# Fitting a helical minibinder to an Rrf2 family regulator

Oily side chains gain from being buried, while charged ones pay for leaving water unless they find a partner. The site on this Rrf2 family transcriptional regulator from Aeriscardovia aeriphila mixes both kinds across helices and loops, so a binder has to satisfy them side by side.

The target: MRIGKPFENSVYVLLMLGSQVENKPVKSSVFSTLLGVSDSSLKKTLRRLVTAGFIQSSATRDGGYTLATPLEEITLGDVCRVMEGDPVVDIPHEDLASHIFSDSLHHSQSILNDALHDGADAFVEKLRKVKLSDLLISETGGELHCDWQDVLSNRDHPRRFDHRRFDSRA

The starting binder, 65 residues in three helices: MTEEERREAKAIVVLALILFGYEGAMRALRRLLREARGDPEWYRIFARAIELAREAHRRREARRR

Predicted complex (target, then binder):
């Protein structure tokens, strides 16, 4: 089963903030650079996380984000619902198929949509069993903290360090 | 190794573990270590990141008991 990029990046942002030393704010540019995503895509992700109450923006002119909800209170299911909505809710029926099979397609989409909704609910229910705090401990051993902001401000060697090289498929 | 290099190694290992888990992080870090031959600063950073990943893995295994 494949998880969409907005969900995946949201989990990474939250885990990175959970690893941030002293809960110091982290600017969006740090996330976009380290995760290798466009600024516009990341800001959309961050806005959704703010609206959900998982993170908050800093009031200072320097900006940045911090956790607003402890990771112990956030599950993968919560993030999935915020970022993906119903991950398989709508089959586009206004495309070519809708044009050709309008009457039959309406009935078939109702049956298909019900089955996909049941699958999506089961998927989300499984994710509700995974707290982000437990995921962070499992991946980092629970004691690794760093200052994400400090990493980029003190390094200017883009030719020698390409964040895209963290892709394990390479 | 400077304090800045230590902080960099921590950030790199945490990012690798978050993105790839232990096995994926080790693959990525070993590749980066090989590519950093000829650059002593980055070589030290990636070598330290590998040490930190192994320590985190041992702690994870200890907690499962």
């Amino acid at each position: 089963m494949r998880i969409g990029k907005p969900f995946e990046n949201s989990v990474y942002v939250l885990l990175m903030l959970g690893s941030q030393v002293e809960n110091k704010p982290v600017k969006s540019s740090v996330f976009s650079t380290l995760l290798g995503v466009s600024d516009s895509s990341l800001k959309k992700t961050l806005r959704r996380l703010v609206t959900a109450g998982f993170i908050q923006s800093s009031a200072t002119r320097d900006g940045g984000y911090t956790l607003a909800t402890p990771l112990e209170e956030i599950t993968l299911g919560d993030v999935c619902r915020v970022m993906e909505g119903d991950p398989v809710v709508d089959i586009p029926h206004e495309d070519l198929a809708s044009h050709i099979f309008s009457d039959s397609l309406h009935h078939s989409q109702s049956i298909l949509n019900d089955a996909l909704h049941d699958g999506a609910d089961a998927f989300v229910e499984k994710l509700r069993k995974v707290k982000l705090s437990d995921l962070l401990i499992s991946e980092t051993g629970g004691e690794l903290h760093c200052d994400w902001q400090d990493v980029l401000s003190n390094r200017d060697h883009p030719r020698r360090f390409d964040h895209r090289r963290f892709d394990s498929r390479a | 190794m400077t304090e800045e290099e230590r902080r960099e190694a921590k950030a790199i290992v945490v990012l690798a573990l978050i993105l790839f888990g232990y096995e994926g992080a080790m693959r990525a870090l070993r590749r980066l270590l090989r590519e950093a031959r000829g650059d002593p600063e980055w070589y030290r950073i990636f070598a330290r990141a590998i040490e930190l990943a192994r320590e985190a893995h041992r702690r994870r295994e200890a907690r499962r008991r």

Nothing was measured in a lab: the structures were predicted, and each effect was judged from the modelled interface. Every mutant was built on the best design so far, called the baseline. Residues belong to the binder unless marked as the target's.

1. V14D+L17R+F20Y changed first-helix residues that rested on target L144 and W148, E139, and F166 and S168, respectively. Predicted binding suffered badly, and no reliable complex emerged. Burying aspartate against oily side chains was a plausible cost, though the mutations were not separated.

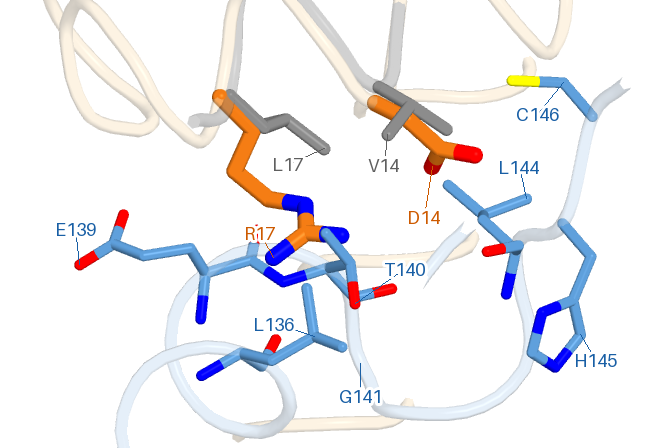
V14D and L17R overlaid on the baseline pose near target E139 and L144, with old side chains gray, new ones orange and target residues blue. The close-ups each come from a single predicted structure, whose polar contacts are dashed; the discussion ignores those that don't recur across predictions.

2. In K10G+V14I+I45A, V14 had leaned on target L144 and W148, while K10 grazed target H145 and C146, and I45 grazed target R155. A large impairment was predicted, with no dependable pose. Glycine may have loosened the helix, or isoleucine crowded its neighbours.

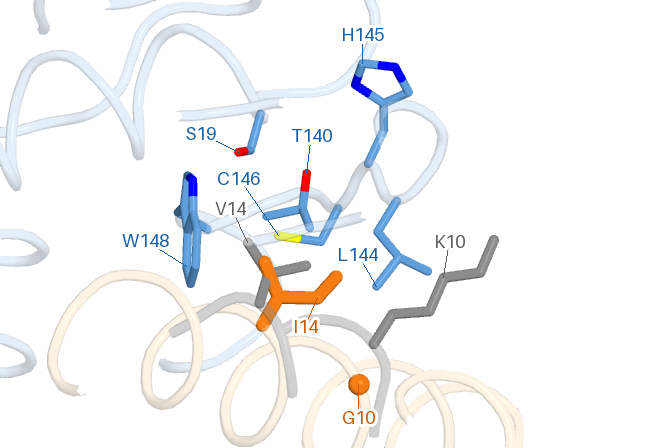
V14I and K10G overlaid on the baseline pose near target L144, C146 and W148.

3. I18Y+L19M+R31W altered I18, nestled against target Y12, L15 and M16; L19, on target Y12; and R31, hydrogen-bonded to the backbone of target R165. Against the baseline, modelled binding was far weaker, and docking was uncertain. Tyrosine may have been too bulky for position 18.

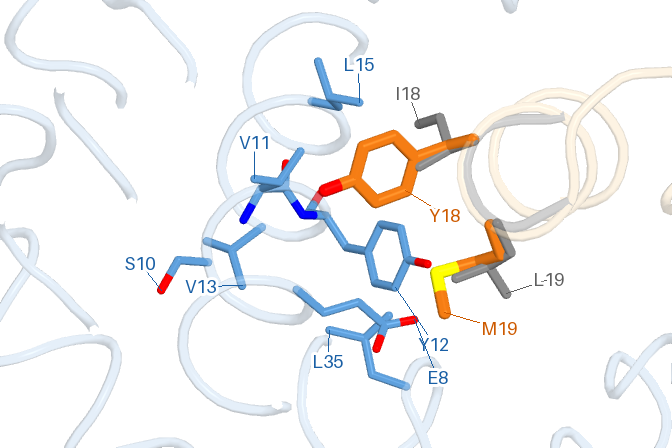
I18Y and L19M overlaid on the baseline pose near target Y12 and L15.

4. A28T+R31F+E41L replaced a light touch on target F166, the hydrogen bond to target R165 and a salt bridge to target R155. The mutant was expected to associate much less readily and found no convincing pose. Phenylalanine and leucine could not have supplied those polar links.

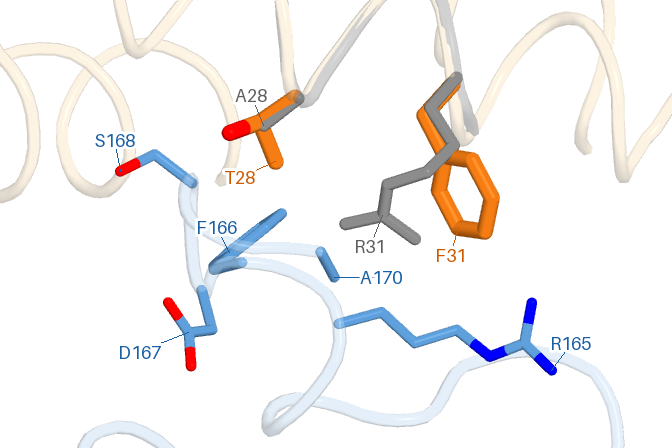
R31F and A28T overlaid on the baseline pose near target R165 and F166.

5. L19K+R59K+R63N changed residues that lay on target Y12, paired with target E143 and hydrogen-bonded to the backbone of target G141, respectively. Predicted binding improved, making this the baseline. K19 still rested on target Y12, probably through its carbon stem, while K59 moved to target G141 and N63 lost steady contact. Elsewhere, D39 paired with target R159 and L32 reached target F161, but other contacts vanished, leaving the gain hard to explain.

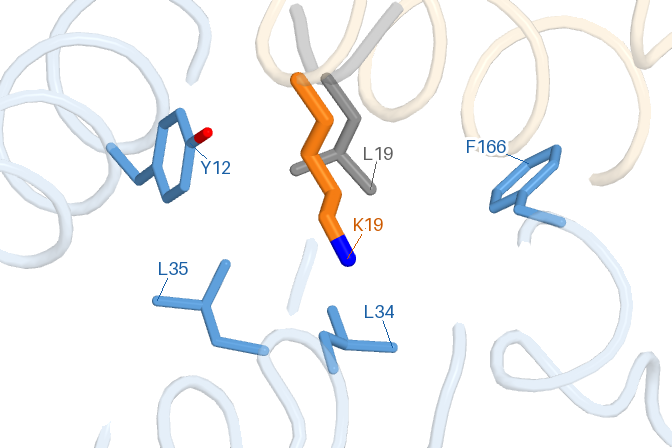
L19K beside target Y12, L34 and L35.

6. In E8F+A16S+F20V, E8 had only brushed target F161, while A16 and F20 sat against target F166. The predicted result was severe impairment. F8 found target V151 and H157, but S16 barely reached target F166 and V20 touched target S168 instead. Uncovering the F166 ring probably outweighed the new packing.

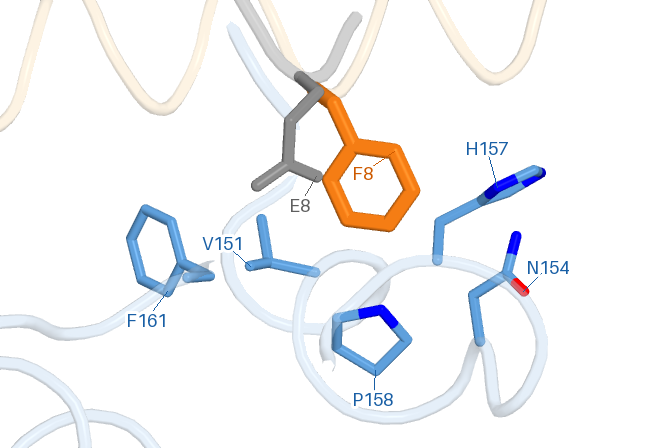
E8F near target V151, H157 and F161.

7. K10N+L15A+K19S shortened K10, then on target C146; L15, among target L34, W148 and F166; and K19, on target Y12. Computed binding was far weaker than the baseline's, with no trustworthy pose. Alanine likely left a hollow between the aromatic rings.

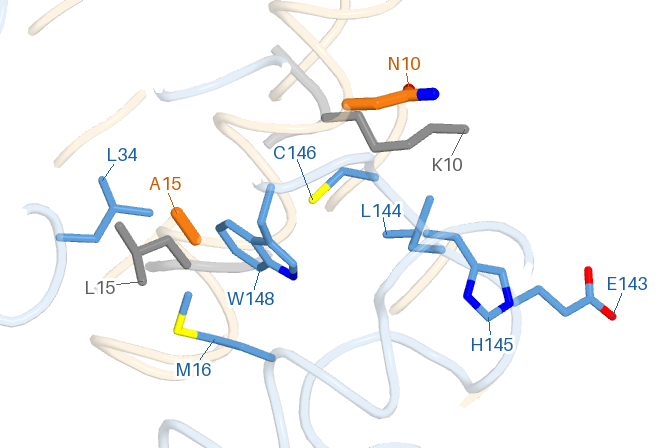
L15A and K10N near target L34, C146 and W148.

8. E4T+I18V+L32V changed E4, which had no steady partner; I18, against target Y12, L15 and M16; and L32, against target F161, R165 and F166. Association was predicted to be much poorer, and the binder could not be placed reliably. The valines may have been too short to fill either patch.

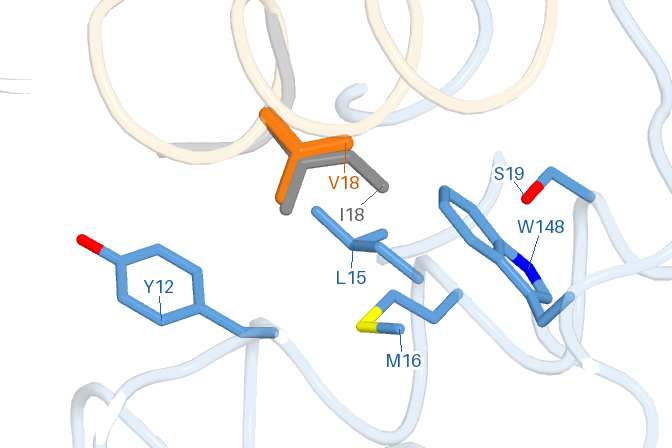
I18V facing target Y12, L15 and M16.

9. A11D+I18V+F46W trimmed I18 again, also changing A11, on target C146 and V151, and F46, on target F161. Modelled binding fell sharply, leaving no credible complex. Aspartate put charge into a close nonpolar contact, so the repeated I18V could not take the blame alone.

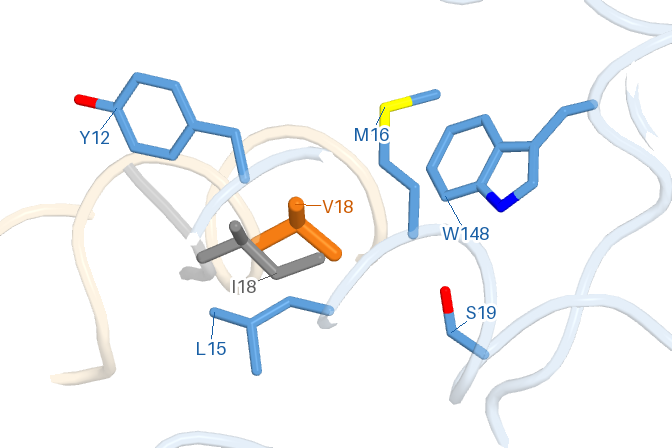
I18V with target Y12, M16 and W148 nearby.

10. In R7K+E8D+N63R, R7 had paired with target D150, E8 had skimmed target F161, and N63 had no regular contact. The model predicted enhanced binding, and this became the baseline. K7 kept the salt bridge, and the restored R63 regained target G141. D8 hydrogen-bonded to the backbone of target L152 and paired with target R155 and R159. The shorter acid apparently suited this positive loop, though all three mutations shared the credit.

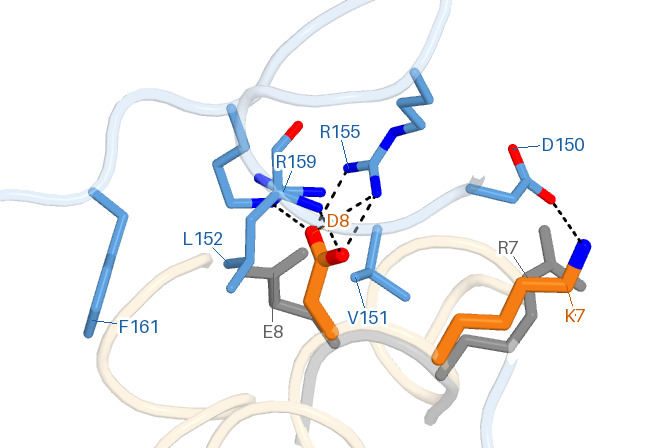
E8D and R7K near target D150, L152, R155 and R159.

11. E5K+A16L+E41Y changed E5, at the fringe of target R159; A16, on target F166; and E41, salt-bridged to target R159. Predicted binding was weaker than the baseline's. K5 held no contact, L16 stayed on target F166, and Y41 lay on target H157. D8 also lost target R155. Removing acids beside these arginines was the likely cost.

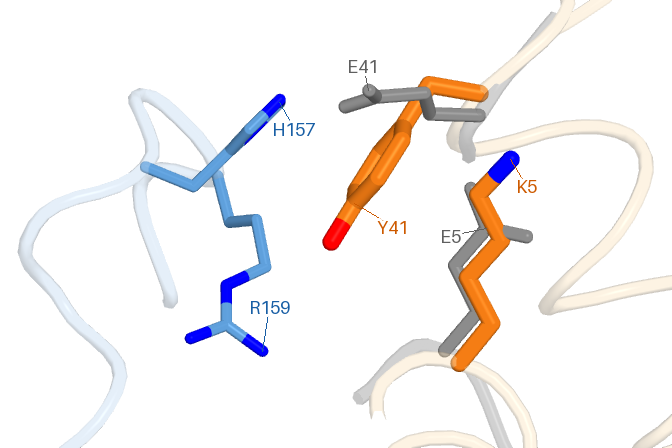
E41Y and E5K near target H157 and R159.

12. T2S+L15I+K19I altered T2, without a steady partner; L15, then against target W148, F161 and F166; and K19, on target Y12. The mutant was expected to bind far less readily. I19 kept target Y12, but I15 touched target L34 and W148 and lost both phenylalanines. Branching nearer the backbone may have spoiled its reach.

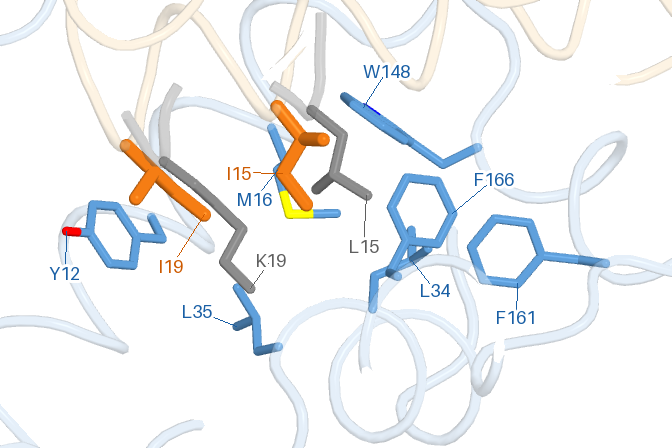
L15I and K19I among target Y12, L34, W148 and F166.

13. In V14T+A28L+F46Y, V14 had contacted target L144 and W148, A28 had grazed target D167 and S168, and F46 had no lasting contact. Modelled binding improved, and all three mutations joined the baseline. T14, similar in shape to valine, kept target W148, and Y46 still had no partner. L28 spread over target F166, D167 and S168, plausibly filling space that alanine had left empty, although its effect was not isolated.

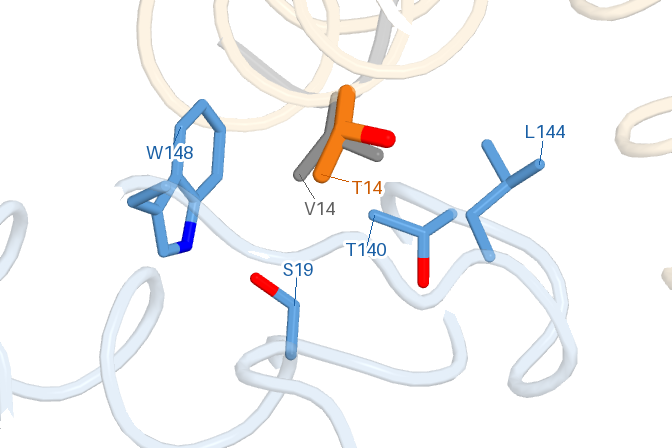
V14T near target L144 and W148.

14. E4D+L15V+K19R changed E4, now against target R155; L15, among target L34, W148 and F166; and K19, on target Y12. Heavy impairment was predicted, with no settled pose. Each swap preserved chemical character, suggesting that shape mattered, perhaps most at the shortened position 15.

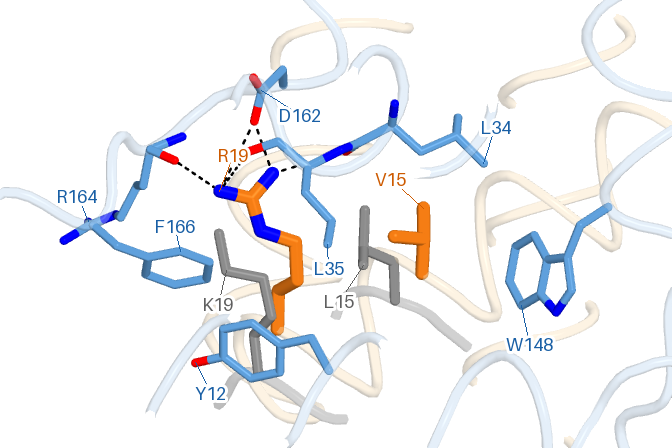
L15V and K19R near target Y12, L34, W148 and F166.

15. L15F+F20L+H57N enlarged the same leucine and changed F20, on target F166, D167 and S168, and H57, which lacked a steady contact. Against the baseline, computed binding was weaker. F15 touched more of the target, adding M16, L35 and F161, but L20 retained only target S168 and N57 barely met target I137. The binder shifted and D8 lost target L152, so the larger ring may have pushed the helix out of place.

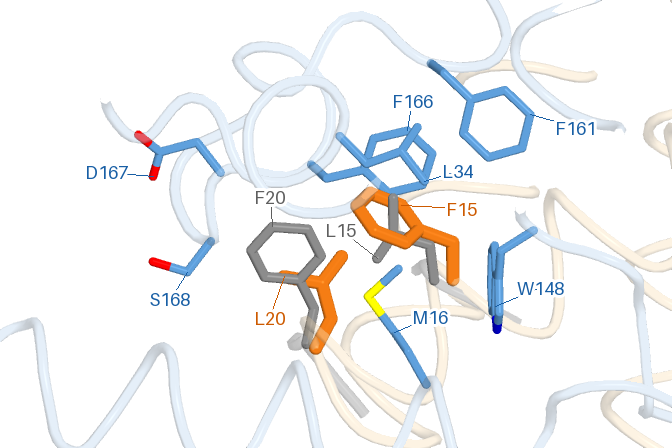
L15F and F20L near target L34, W148, F166 and S168.

16. L28F+E35Q+K59V replaced L28, on target F166, D167 and S168, along with the salt bridges from E35 to target R165 and K59 to target E143. Association was predicted to be far less favorable. The pose moved: F28 lay on target R165 and F166, Q35 lost steady contact, and V59 met target T140. Losing the charge pairs and adding bulk probably unseated the binder.

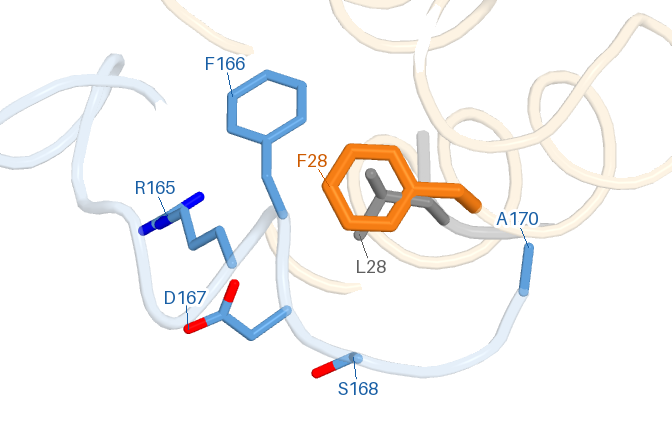
L28F near target R165, F166 and D167.

The best design was mutant 13, which carried R7K+E8D+V14T+L19K+A28L+F46Y+R59K. It had a confidently modelled interface and far better predicted binding than the start.

Its sequence: MTEEERKDAKAIVTLALIKFGYEGAMRLLRRLLREARGDPEWYRIYARAIELAREAHRKREARRR

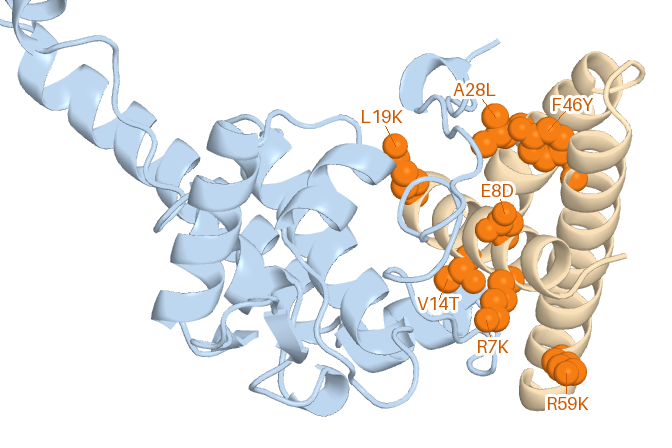
The final complex, with the target pale blue, the binder pale orange and side chains changed from the start as orange spheres.

Because mutations always came in groups, preferences at single positions remain inferences. At the centre, the predictions favor a closely fitted nonpolar face: small A11 and valine-sized T14 on target W148, L15 between target L34, W148 and F166, and I18 against target Y12, L15 and M16. Around target F166 they favor I12, A16, aromatic F20, and leucines at 28 and 32.

At the rim, they favor matched charges: D8 and E41 for the target's R155/R159 loop, E35 for target R165, K7 for target D150, and K59 and R63 for target E143. K19 lies along target Y12, while R31 and R60 supply hydrogen bonds to the target backbone. The predictions argue against acids at 11 or 14, resizing or reshaping 15 or 18, aromatics at 31, and stripping the acids that face the target's arginines.